A phenylalanine on a helix of the target, a ketosteroid isomerase-related protein from Pseudomonadota, offered an aromatic ring amid small, aliphatic and charged side chains. A 90-residue minibinder was modeled against this site and then varied, each trial starting from the best design so far. All structures and binding outcomes here were predicted from models of the complex, not measured.

Target sequence: MSETHKTILQKANAAITQGDCEGFLAFCTDDTQWNFVGDRTLSGKQAVREWMATAYKEPPRFEVHRLIADGDFLSAVGEITLKDEAGKTARHAYCDVWRFRDGKLAELQAFVVEARLEGDAPARQG

Starting binder sequence: SELTKSQKLIADVYVDAVGLAIRKGDEEELRYIFEMIVKEYGLSEEDAKEFKEILEEGMKAKNEEEIKKALKKLAKLLEKIFRKLNEKNQ

Structure prediction before any mutation:
Amino acid sequence: MSETHKTILQKANAAITQGDCEGFLAFCTDDTQWNFVGDRTLSGKQAVREWMATAYKEPPRFEVHRLIADGDFLSAVGEITLKDEAGKTARHAYCDVWRFRDGKLAELQAFVVEARLEGDAPARQG
Amino acid sequence: SELTKSQKLIADVYVDAVGLAIRKGDEEELRYIFEMIVKEYGLSEEDAKEFKEILEEGMKAKNEEEIKKALKKLAKLLEKIFRKLNEKNQ
Repeated sequence: MSETHKTILQKANAAITQGDCEGFLAFCTDDTQWNFVGDRTLSGKQAVREWMATAYKEPPRFEVHRLIADGDFLSAVGEITLKDEAGKTARHAYCDVWRFRDGKLAELQAFVVEARLEGDAPARQG
Repeated sequence: SELTKSQKLIADVYVDAVGLAIRKGDEEELRYIFEMIVKEYGLSEEDAKEFKEILEEGMKAKNEEEIKKALKKLAKLLEKIFRKLNEKNQ
């Protein structure tokens, strides 16, 4: 169960990185529910599709540091890089807690935190 | 007759997941994958039996060549299943 869920998420994320949002959605339940904690909740594939079309106009880059699986749950911890509203590349630390149902992505609790600027210090010194 | 881009991606993921479970000898993982696919696509008794036979062939494989042979059979079965689904949606 857990190894299959990891394989699904890894390949679904790869689809997003290649600009194939429908590839990700193919692994979601029709009633998939995404809660961006402290921001908004998206209910159903159509809401997610519409959000992705705006949020992922340019494909993000994922750096997954850890996958933690238990039962129906899979947590992905890492960093995501995408362009902000000004077109500047921005890094966020994230933790996505996925719940699977019948081998598909049914629920997301996403914790997204502003990137640490310490990694950008050399550019500021110039 | 042709698989969609998403169907090809799904098939690749399932072949990879089965291959990993076979190489680890993880029968419980194979059971989970089998049940998941049967339920999701409503496999006929004939297709479910063929799927089970392929998984058993993979678990009895004695080397990587035999594992790859079983996985090629799985890829063909998934392709057949998706083509049947595409015909029903005409």

That phenylalanine was F27, and L9, I10 and V13 from helix 1 of the binder gathered around it. Along the same helix, K5, D16 and K24 formed salt bridges with the target's D20, K11 and E3, respectively. From helix 2, the binder's E29, Y32 and I33 met the start of the target chain around T4, while M36, K39 and E40 lay along the target's D102 to K104. Every swap below refers to a binder position.

Trial 1 made the swaps L20V/K24L and ranked lower than the starting design. L20 had only grazed the target's E3 and T7, and valine grazed E3 alone. Leucine at 24 could not keep the lysine's salt bridge to E3, a plausible cost, though the swaps were not tested separately.

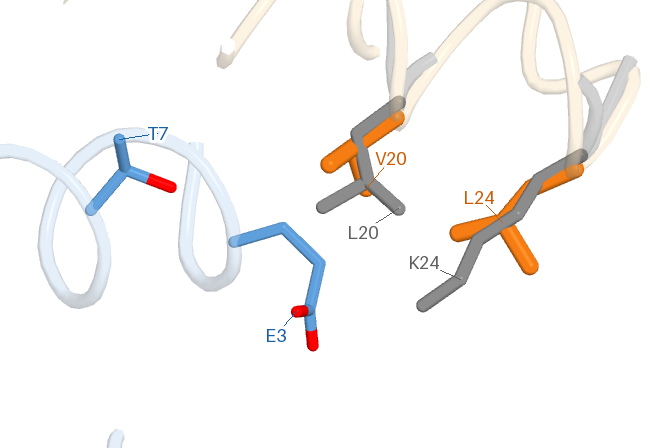
L20V/K24L beside target E3 and T7, with old side chains in gray, new ones in orange and target residues in blue. Throughout, dashed lines are the polar contacts of just the one model drawn; the discussion ignores those that don't recur across predictions.

In trial 2, I10L/D16V was strongly disfavored by the calculation. I10 had rested against the target's A26 and F27, and D16 had paired with its K11. The variant could not be placed reliably, so its contacts were unknown, but either removing the charge or reshaping the side chain beside the ring could have contributed.

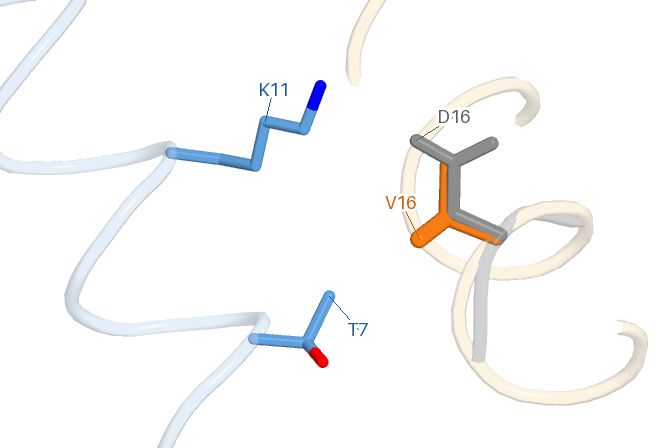
D16V near target T7 and K11, overlaid on the earlier pose.

Trial 3, L9I/E40F, was predicted to impair binding severely and gave no dependable binding geometry. Isoleucine moved the branch point of a side chain that had fitted against the target's G23 and F27. Phenylalanine removed the acid that had paired with the target's K104.

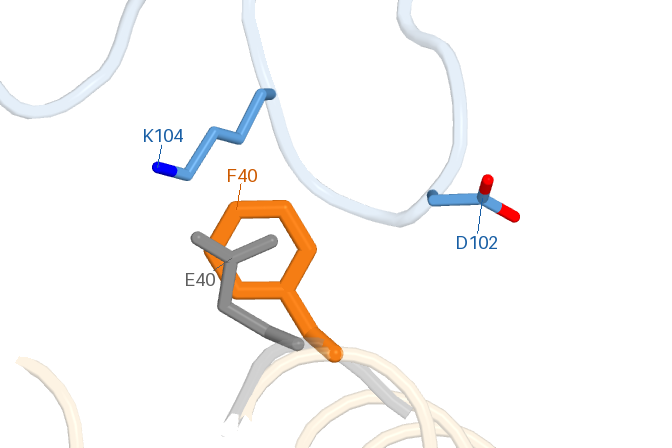
E40F with target D102 and K104, superimposed on the earlier pose.

With I33S/M36Y, trial 4 greatly underperformed in silico. I33 had covered the target's T4, and M36 had lain on its loop at D102 and G103. The new arrangement was uncertain; serine may have offered too little nonpolar surface, or a rigid ring may have followed the loop less well than flexible methionine.

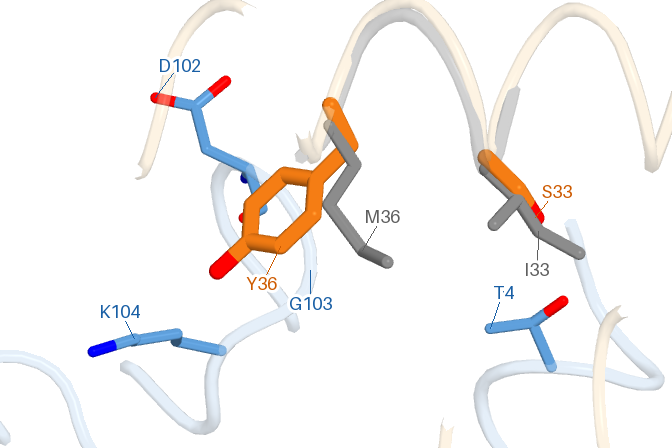
I33S/M36Y set on the earlier pose, with target T4 and D102 to K104.

Trial 5 introduced A17I/L55I and ranked far lower, with no reliable placement. A17 had just brushed the target's T4, while L55, in helix 3, had no lasting target contact. Isoleucine might have crowded the interface at 17, although a disturbance within the binder at 55 was also possible.

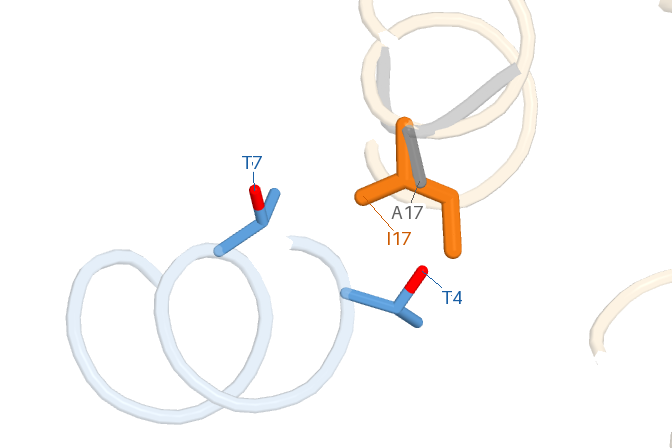
A17I near target T4 and T7, overlaid on the earlier pose.

For K5E/L20A in trial 6, the predicted effect was strongly negative. The salt bridge from K5 to the target's D20 disappeared, as did the faint contacts of L20, and neither new residue engaged the target steadily. Repulsion between glutamate and D20 was one reasonable explanation. The starting design remained the best design so far.

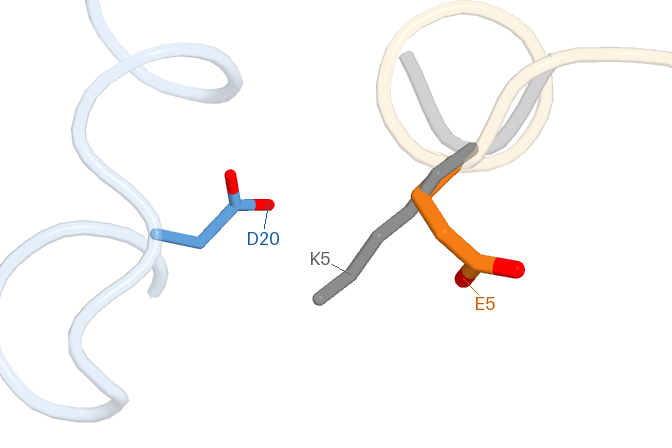
K5E shown with target D20.

Trial 7 introduced L9F/K88A, which was predicted to improve binding. F9 kept the leucine's contacts with the target's G23 and F27 and extended to K11 and A15. Elsewhere, the binder's Y14 settled against F27, D16 packed against K11, and E29 gained a hydrogen bond to the backbone of target E3. The larger ring probably filled the nonpolar patch more fully. Position 88, in helix 4, had no steady target contact before or after, but its contribution could not be excluded. Both swaps were carried forward.

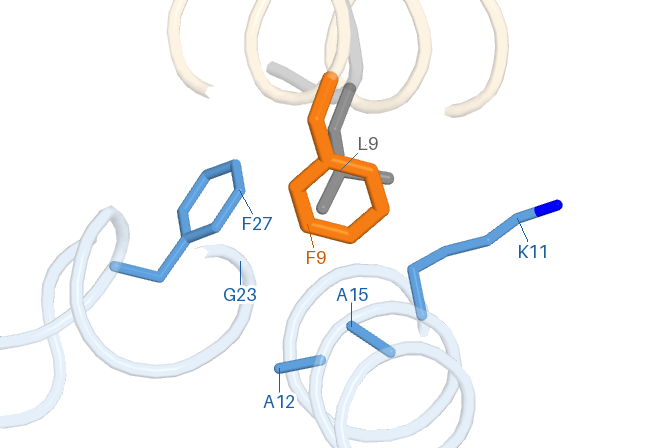
L9F among target K11, A12, A15, G23 and F27.

In trial 8, A17G/Y32F ranked far below this new best design so far, and its position on the target was unresolved. Y32 had lain against the target's M1, T4 and H5 and hydrogen-bonded to H5. Losing its hydroxyl may have mattered, as may placing glycine, a poor helix former, within helix 1.

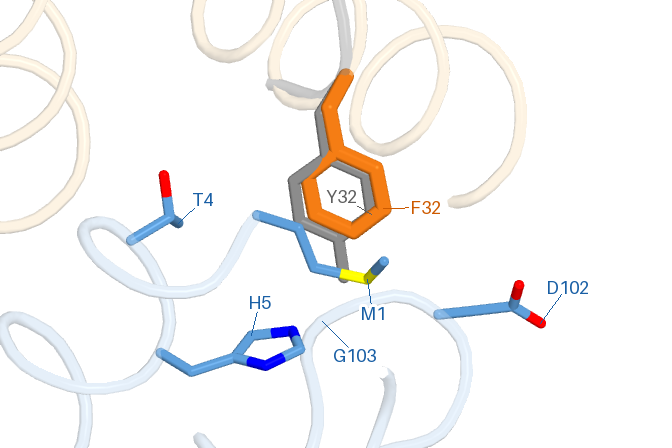
Y32F on the earlier pose, with target M1, T4, H5 and G103.

The calculation heavily disfavored F9N/V13F in trial 9 and found no trustworthy complex. Both positions had contacted the target's K11 and F27, with V13 also reaching I8. Asparagine put a polar amide where the ring had been, while phenylalanine may have been too bulky for the valine's space.

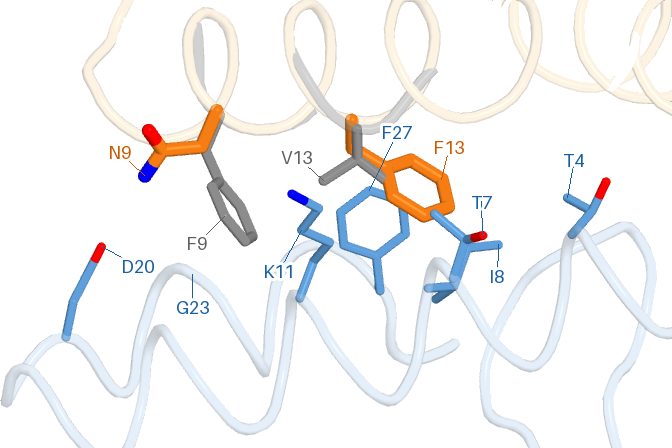
F9N/V13F overlaid on the earlier pose, with target I8, K11, G23 and F27.

Trial 10, F9M/Y32D, underperformed in silico by a wide margin. Methionine still reached the target's K11, A15 and G23 but lost F27, and aspartate retained only M1, giving up T4 and H5. The binder's A17 now leaned on T4, but the contacts that Y14, D16 and E29 had gained in trial 7 vanished. This suggested that one or both aromatic rings helped seat the helices.

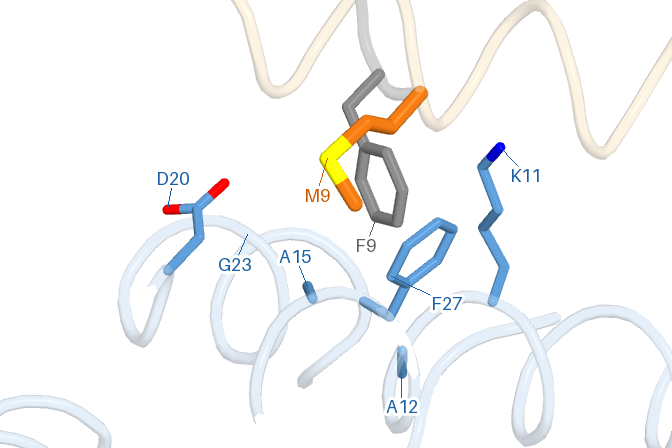
F9M with target K11, A15, G23 and F27.

Trial 11 made the swaps S6T/A17T and left the ranking essentially unchanged. T6, like serine, only skimmed the target's E22 and A26, whereas T17 made firmer contact with its T7. The binder's Y32 gained a hydrogen bond to the backbone of target G103, but K5 lost its salt bridge and V13 its contact with target I8. Gains and losses may have canceled, and the pair was not kept.

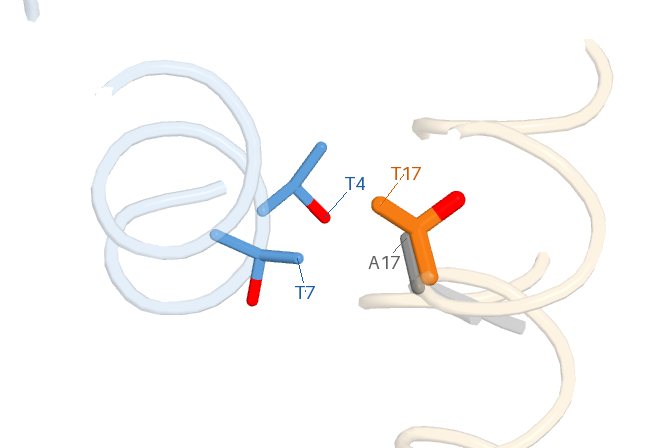
A17T beside target T4 and T7.

A17E/E29R, in trial 12, was predicted to impair binding greatly, leaving the binder without a well-defined placement. E29 had hydrogen-bonded to the target backbone at M1, E3 and T4, and to the T4 side chain. An acid suits the exposed amide groups at the start of a helix, and arginine cannot accept their hydrogen bonds. Glutamate at 17 also brought bulk and charge close to the target.

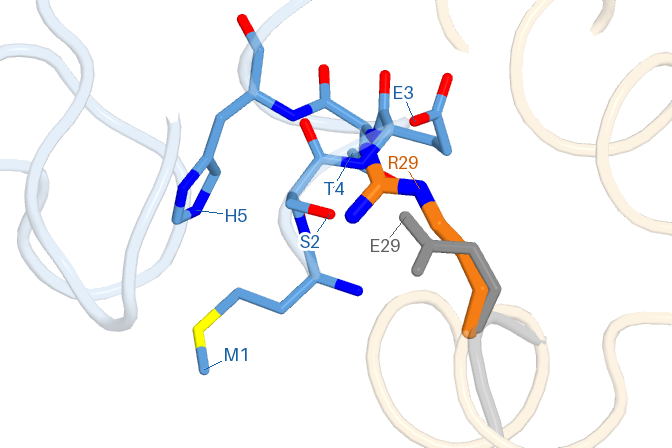
E29R superimposed on the earlier pose, with target M1 to H5.

With S6T/E29D, trial 13 outperformed the best design so far in silico. D29 kept hydrogen bonds to the target's M1 backbone and T4 side chain while shedding the glutamate's other contacts, and T6 remained at the fringe. As in trial 11, Y32 gained its bond to target G103 and K5 lost its salt bridge. A shorter acid might hold its partners with less loss of flexibility, but the contacts alone did not explain the gain, and neither swap was tested alone. Both were carried forward.

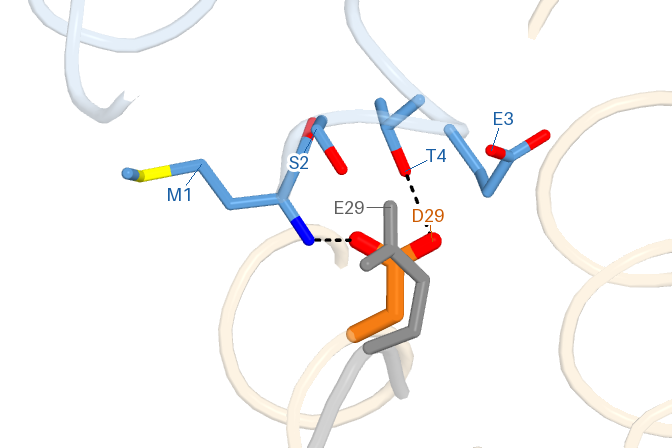
E29D with target M1, S2, E3 and T4.

Trial 14 introduced D26N/I81V and ranked far lower, yielding no reliable complex. Neither D26, in a binder loop, nor I81, in helix 4, had made steady contact with the target. The interface therefore offered no explanation, although an effect on the binder's own fold was conceivable.

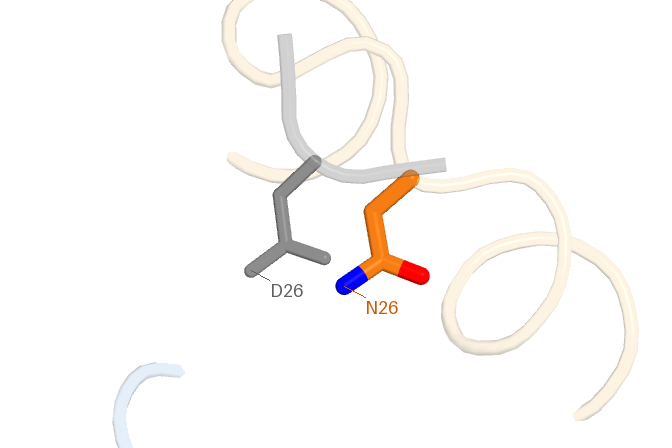
D26N, with no target residue near enough to be drawn.

The predicted effect of K5Q/D29Q in trial 15 was sharply negative, and the new contacts could not be established. By now K5 only brushed the target's D20, whereas D29 bonded to its M1 and T4. That made the longer, neutral side chain at 29 the likelier cause, without proving it.

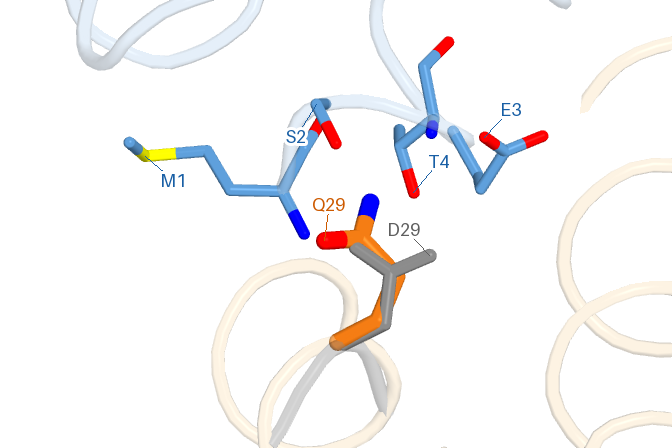
D29Q on the earlier pose, beside target M1 to T4.

In trial 16, D12E/L74F ranked about level with the best design so far and was not adopted. D12 had hardly reached the target's K11, but the longer glutamate lay against it and formed a salt bridge. Meanwhile the binder's D16 lost its packing on that lysine, so one contact may simply have replaced another. Position 74 made no lasting target contact in either form.

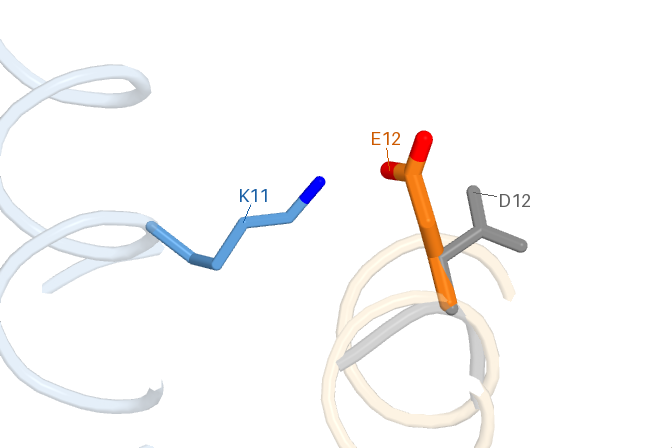
D12E next to target K11.

Trial 17, D29L/E40W, was strongly disfavored by the calculation, and no dependable arrangement emerged. Leucine had no side-chain oxygen for the hydrogen bonds to the target's M1 and T4, and tryptophan had no charge to pair with its K104. Either loss could have loosened helix 2 from the target.

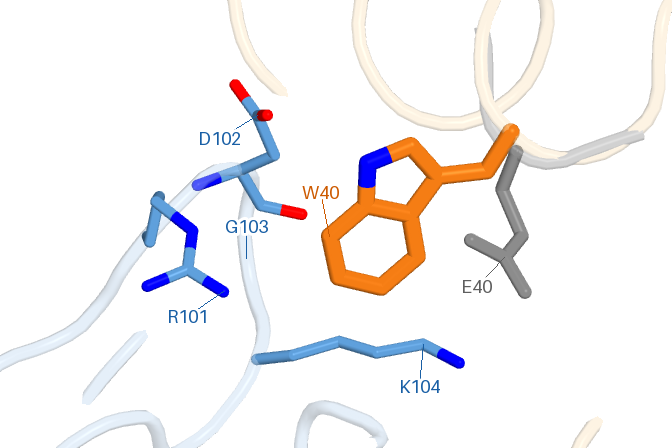
E40W overlaid on the earlier pose, with target R101 to K104.

With V13E/K39F, trial 18 fell far lower in the ranking and could not be positioned with confidence. V13 had nestled among the target's I8, K11 and F27, where burying a carboxylate would probably be costly. The other swap removed the lysine that had formed a salt bridge with the target's D102.

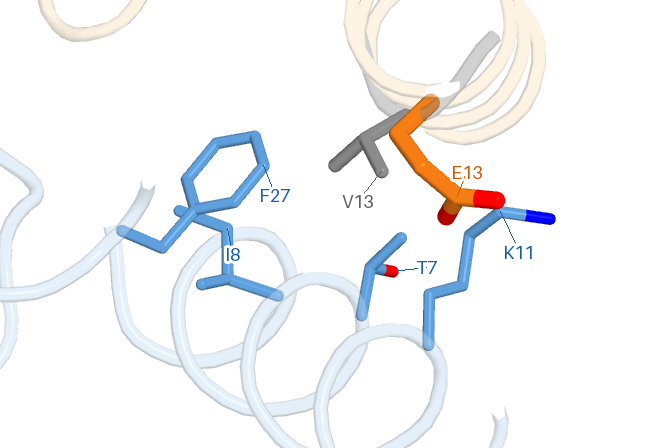
V13E set on the earlier pose, among target T7, I8, K11 and F27.

Trial 19 made the swaps K5V/Y14N, which were predicted to impair binding markedly and left the geometry uncertain. Y14 had rested on the target's F27, a contact that a small polar asparagine would be unlikely to replace. K5 had little contact to lose, but both valine and asparagine are less suited to helices than the residues they displaced.

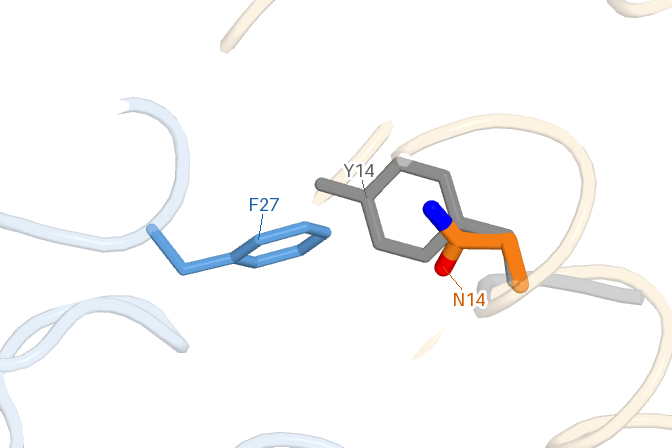
Y14N with target F27, superimposed on the earlier pose.

The best design overall came from trial 13 and carried S6T/L9F/E29D/K88A. It ranked far higher than the starting design, and its interface was predicted with confidence.

Final binder sequence: SELTKTQKFIADVYVDAVGLAIRKGDEEDLRYIFEMIVKEYGLSEEDAKEFKEILEEGMKAKNEEEIKKALKKLAKLLEKIFRKLNEANQ

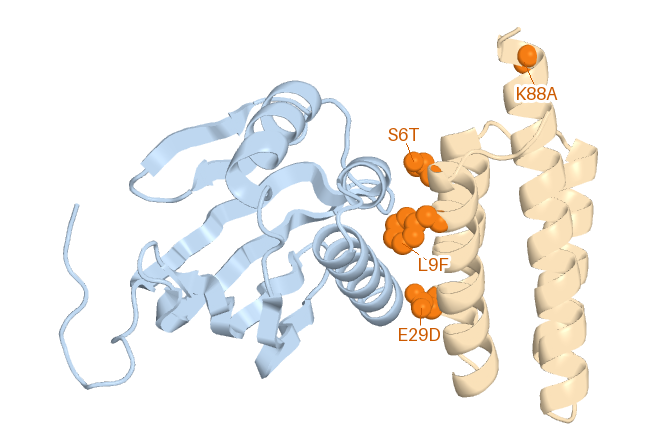
The final complex, with the target in pale blue, the binder in pale orange and side chains that differ from the start as orange spheres.

Against this target, the predictions favored a nonpolar cluster around F27: an aromatic ring at binder position 9 that also reached the target's K11, A15 and G23, supported by I10, a compact V13 and Y14. At the start of the target chain, they favored an acid at binder position 29, aspartate in the best design, with I33 covering target T4 and Y32 hydrogen-bonding to target H5 and G103. Complementary charges flanked these regions, the binder's D16, K24, K39 and E40 facing the target's K11, E3, D102 and K104, respectively.

Because the swaps came in pairs, each preference remained an inference. The calculation disfavored variants that put polar residues into the nonpolar cluster, removed the acid at 29 or the tyrosine at 32, or replaced the flanking charges with hydrophobic side chains. At binder position 17, alanine and threonine were accommodated, whereas variants with glycine, isoleucine or glutamate ranked far lower. Added contacts at the rim brought no clear predicted gain, and swaps away from the interface were not necessarily harmless. Overall, the predictions favored fuller packing around the target's F27 with the polar anchors of helix 2 preserved.